Nanobody design against a Brachyspira thermonuclease family protein

The target is a thermonuclease family protein from Brachyspira: MDGDTISYNNNLYRFIGIDAPELEQVYGKEARDYVSNLIKNSDKVSMLVSSYDIFDRILCHVLIDDVPLAYYMIEEKLAKETVLKYGDNGFSEIASNIVYLSKFQGRRKFTDPARYRRENR

The starting binder is a nanobody, numbered sequentially rather than by an antibody scheme: QVQLQESGGGLVQAGGSLRLSCAASGSILSHHIMGWYRQAPGKQRELVAAILILGLLLYANSVKGRFTISRDNAANTVYLQMNSLKPEDTAVYYCNVFVFENYSTGYDYWGQGTQVTVSS

All structures and binding outcomes described here are computed predictions, not measurements.

Trial 1 is I33Y, which ranks far below the starting design for predicted binding. The binder's I33, in CDR1, rests against target Y100, and with tyrosine there the binder cannot be placed on the target with confidence. An aromatic ring is probably too bulky for this spot. The starting design remains the running best.

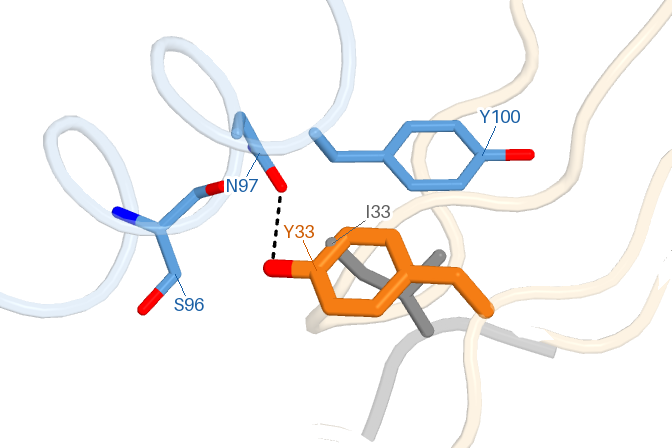
I33Y beside target S96, N97 and Y100, with the old side chain in gray, the new one in orange and target residues in blue. In every panel, a dashed line is a polar contact in that particular model; the text counts only contacts that most of the models share.

Trial 2 sets L52I+L58M+S104P against the running best, and the prediction is far worse. In CDR2, L52 lies against target N97, Y100 and L101, and L58 against L101, while S104 in CDR3 only grazes target L84. The variant has no reliable pose. Reshaping the well-surrounded L52 is a plausible cause, though the mutations cannot be separated, and none is kept.

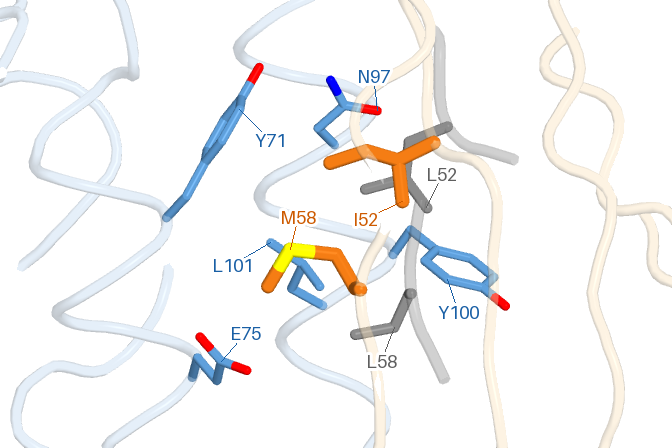
L52I+L58M with target Y71, E75, N97, Y100 and L101.

In silico, N96S+Y103L+T105Y, trial 3, should leave affinity about where it is. Of these CDR3 residues, N96 has no stable contact, Y103 brushes the target from L84 to G87, and T105 brushes target L84 and V99. None of the replacements holds a contact, so there seems to be little lost or gained. The running best is unchanged.

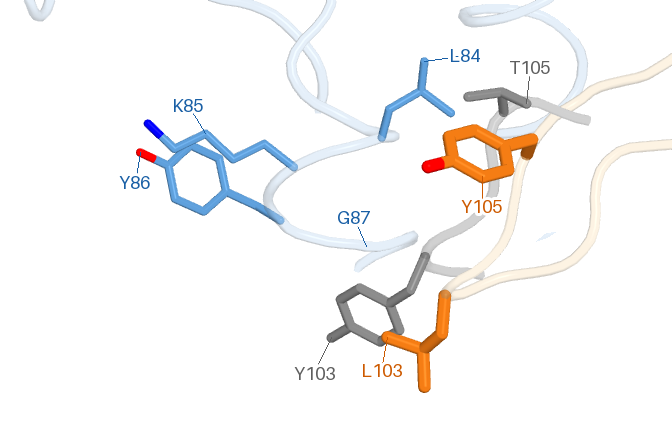
Y103L+T105Y with target L84, K85, Y86 and G87.

As for A50G+L52F+Y103F, trial 4, the binder is predicted to end up binding far worse, and the set is dropped. A50G removes the methyl group that meets target Y100, L52F puts a ring where leucine fits against target N97, Y100 and L101, and Y103F alters a marginal contact. No dependable pose emerges. Disturbed packing around target Y100 is a likely explanation, but no mutation is tested alone.

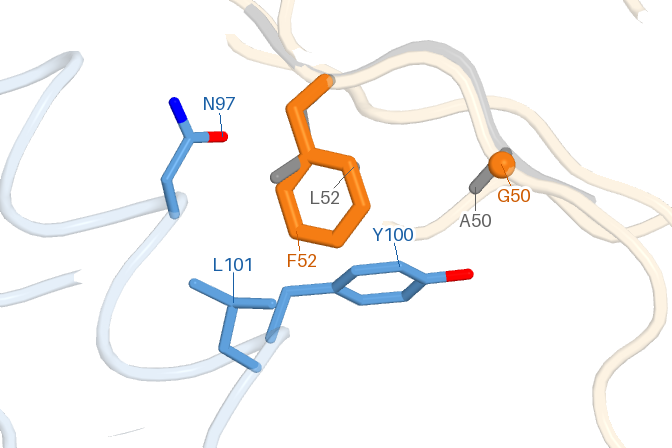
A50G+L52F with target N97, Y100 and L101.

In trial 5, what F98M does to predicted binding is strengthen it. In CDR3, F98 contacts target V99, Y100 and K103, whereas methionine contacts Y100 and F104, and the pose shifts. The binder's Y103 now settles against target V83, D88 and S92, while its L47, L52 and F100 lose target F104, L101 and V83, respectively. Removing the rigid ring may let CDR3 seat more favorably. F98M joins the running best.

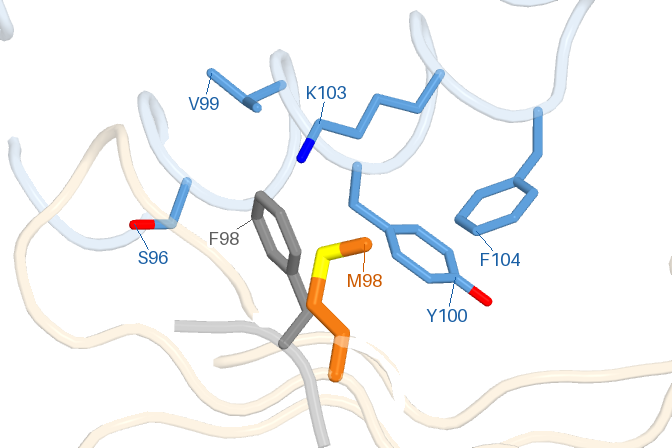
F98M with target S96, V99, Y100, K103 and F104.

Benchmarked against the running best, L56V+L58V+F100R, trial 6, ranks lower for predicted binding and is discarded. In CDR2, V56 keeps target Y71 but loses V67, while V58 makes firmer contact with target L101. In CDR3, F100 covers target S96 and V99, but arginine only skims S96. A charged side chain probably suits this uncharged patch poorly, although the shorter residue at 56 may also matter.

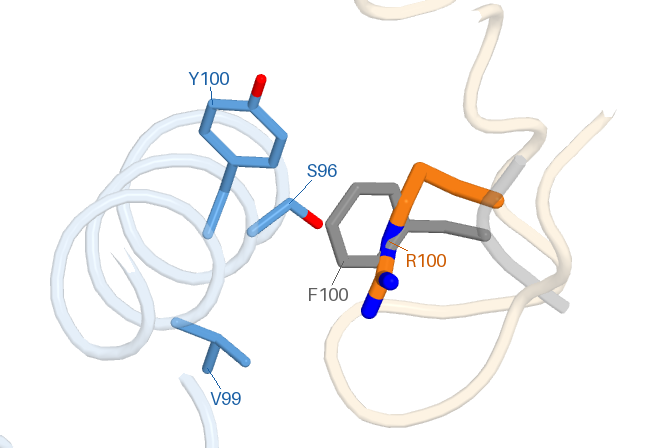
F100R with target S96, V99 and Y100.

Trial 7 compares L56Y+N102D+G106E with the running best, and the prediction is better. Y56 keeps leucine's contacts with target V67 and Y71 and also reaches E75, forming a hydrogen bond. In CDR3, E106 makes a salt bridge with target K103 where glycine had no lasting contact, and D102 grazes target S96 as asparagine did. The binder's L52 and L58 close on target L101, while its Y103 loses packing with S92 and a backbone hydrogen bond with S96. The new polar pairs may explain the gain, and all three mutations are carried forward.

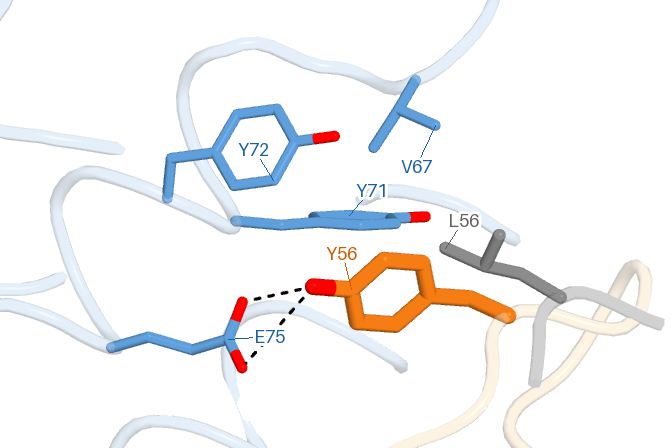
L56Y with target V67, Y71, Y72 and E75.

In silico, Y103V, trial 8, should not appreciably alter affinity. The binder's Y103 spreads over target V83, G87, D88 and A95, while valine retains only V83 and A95. This suggests that reaching the target loop at G87 and D88 adds little. The running best keeps tyrosine.

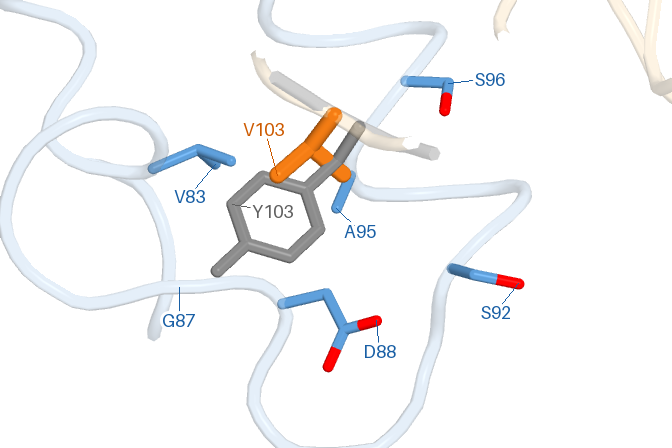
Y103V with target V83, G87, D88 and A95.

With L52S+L54E+F100S, trial 9, the modelled binder ends up binding far worse. Beforehand, L52 sits against target N97, Y100 and L101, L54 against E93, and F100 against S96. None of the polar replacements keeps a steady contact, and the binder adopts a different pose. The loss of hydrophobic surface is the likely cause, and E54 may also be repelled by target E93. The mutations are dropped.

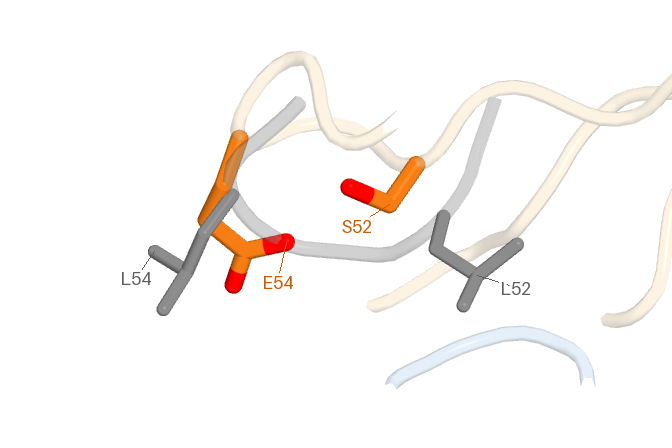
L52S+L54E, with the old binder laid onto the new pose and no target residue near enough to draw.

In trial 10, what Y56M+M98I+D102N does to computed binding is weaken it. M56 still meets target V67 and Y71 but gives up tyrosine's packing and hydrogen bond with E75. I98 keeps the contact with target Y100, and N102 stays at the margin of target S96. Losing E75 is the most visible change and may account for the decline. The running best stands.

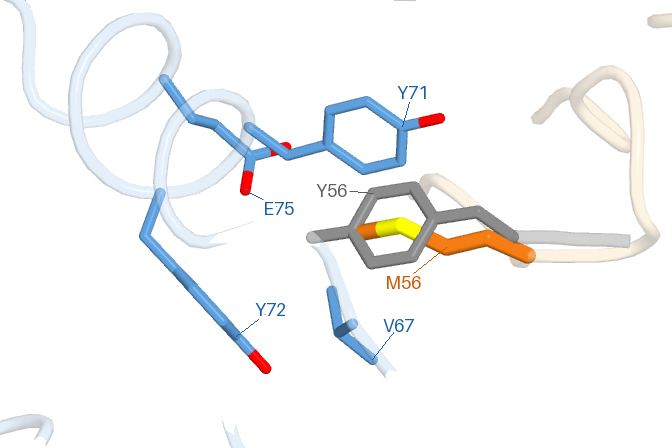
Y56M with target V67, Y71, Y72 and E75.

Set beside the running best, Y56P+L58I+Y103F, trial 11, ranks lower for predicted binding and is not kept. P56 holds target Y71 but loses V67 and E75, hydrogen bond included. I58 only brushes target E75 and L101, which leucine packed against, and the binder's L52 trades target L101 for Y71. F103 preserves tyrosine's contacts, so the cost probably arises in CDR2.

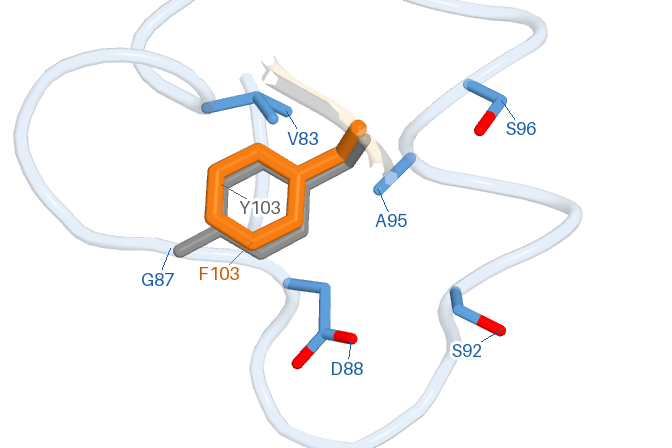
Y103F with target V83, G87, D88 and A95.

Trial 12 weighs L58R+M98V+E106W against the running best, and the prediction is better. R58 exchanges leucine's packing against target E75 and L101 for a salt bridge with E75, while the binder's Y56 releases E75 and picks up target P68. V98 touches target F104 as well as Y100. W106 gives up the salt bridge with target K103 and lies across L84, V99 and K103. Charge pairing in one place and broader nonpolar cover in another could both contribute. The whole set enters the running best.

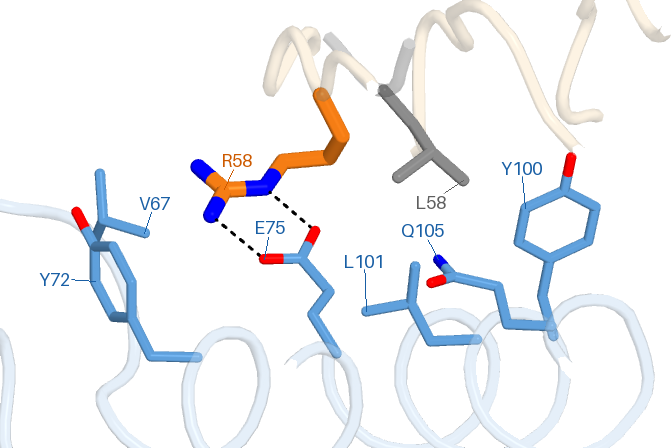
L58R with target V67, Y72, E75, Y100, L101 and Q105.

In silico, I33W, trial 13, should lower affinity for the target. Tryptophan reaches target L101 in addition to Y100, and some contacts appear elsewhere. However, target Y100 loses its hydrogen bond with the binder's framework Y37 and its packing with A50, and the binder's H31 loses its hydrogen bond to target E93. The large ring appears to displace its neighbors, so added contact need not mean a better fit. I33 stays.

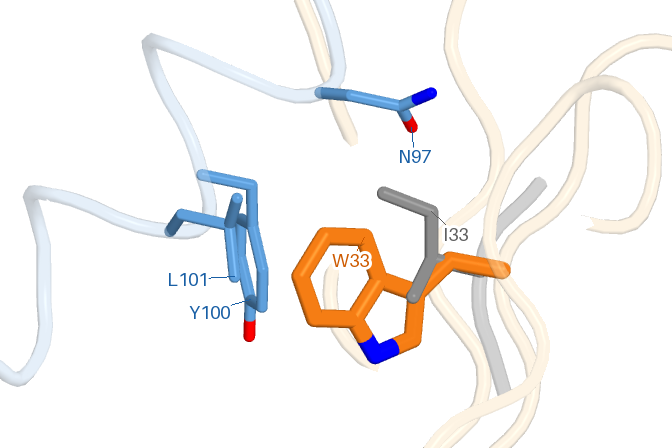
I33W with target N97, Y100 and L101.

As for Y56P+R58I+Y103V, trial 14, the binder is expected to end up binding worse. Y56 covers target V67, P68 and Y71, whereas proline scarcely reaches Y71, and I58 cannot form the salt bridge with target E75. V103 loses target G87 and D88. Since Y103V alone made little difference in trial 8, the CDR2 mutations are the likelier cause. None is retained.

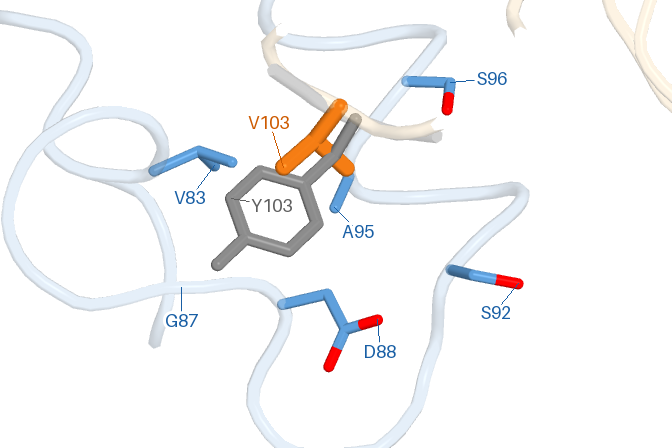
Y103V with target V83, G87, D88, S92, A95 and S96.

In trial 15, what Y103V alone does to predicted binding is leave it about as is. Valine again keeps target V83 and A95 without reaching G87 or D88. Because the background matches that of trial 14, this points to Y56P+R58I as the source of that decline. Y103 remains in the running best.

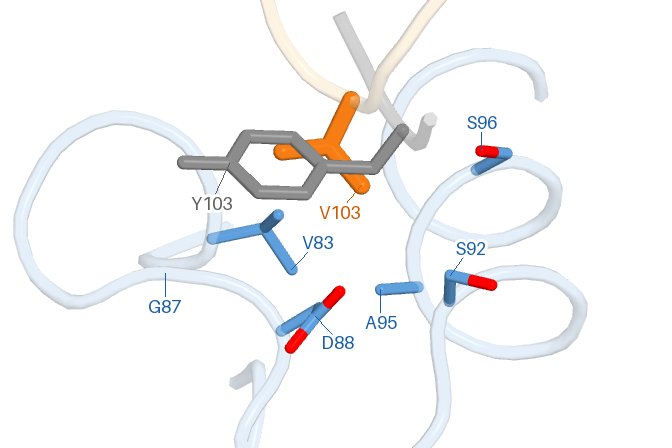
Y103V near target V83, G87, D88 and A95.

Benchmarked against the running best, I33V, trial 16, ranks about equally for predicted binding. Valine rests on target Y100 just as isoleucine does. Together with the tyrosine and tryptophan results, this suggests that a compact, branched aliphatic side chain is what fits here. The mutation is not adopted.

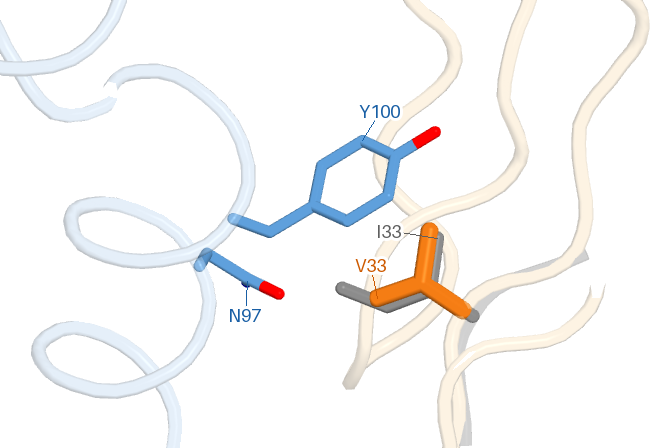
I33V with target N97 and Y100.

Trial 17 puts H31Y against the running best, and the prediction is roughly equivalent. At this CDR1 position, both histidine and tyrosine lie against target E93 and hydrogen bond to it, so either polar ring seems able to do the job. H31 is kept.

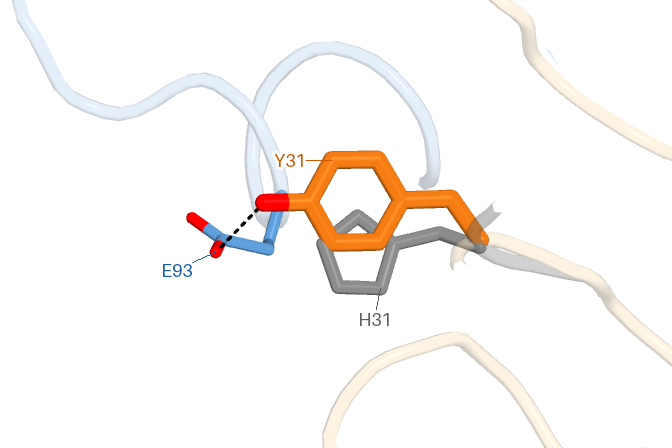
H31Y with target E93.

The overall best is the design from trial 12, which carries L56Y+L58R+F98V+N102D+G106W relative to the start. It is predicted to bind far better than the starting design, with a confidently modelled interface: QVQLQESGGGLVQAGGSLRLSCAASGSILSHHIMGWYRQAPGKQRELVAAILILGYLRYANSVKGRFTISRDNAANTVYLQMNSLKPEDTAVYYCNVVVFEDYSTWYDYWGQGTQVTVSS

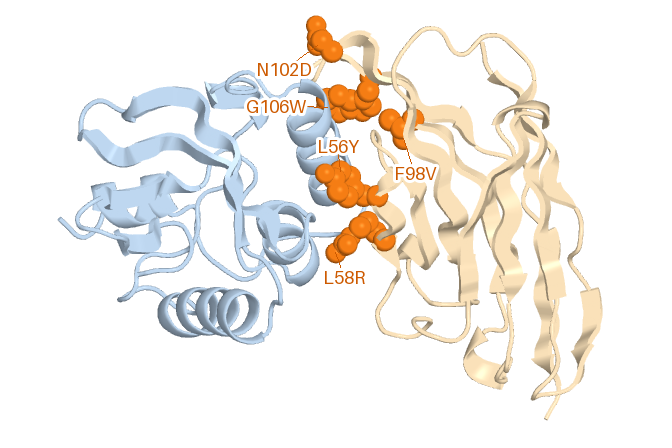
The final complex, with the target in pale blue, the binder in pale orange and side chains that differ from the start as orange spheres.

The predictions favor a binder that encloses target Y100 with modestly sized aliphatic side chains: isoleucine or valine at 33, alanine at 50, leucine at 52, and valine or methionine at 98, with a hydrogen bond from Y37. Along the same target helix, the binder's I53 and L54 meet E93, histidine or tyrosine at 31 hydrogen bonds to it, and F100 covers target S96 and V99.

Around this core, the favored design uses larger side chains: tyrosine at 56 over target V67, P68 and Y71, arginine at 58 paired with target E75, and tryptophan at 106 across target L84, V99 and K103. Each arrived with other mutations, so their separate contributions are uncertain. Binder position 103 is more tolerant, with valine serving about as well as tyrosine. The predictions argue against aromatic rings at 33 and, on the evidence of combined mutations only, against replacing L52, putting polar residues at 54 or 100, or changing 56 and 58 so that target E75 is left without a polar partner.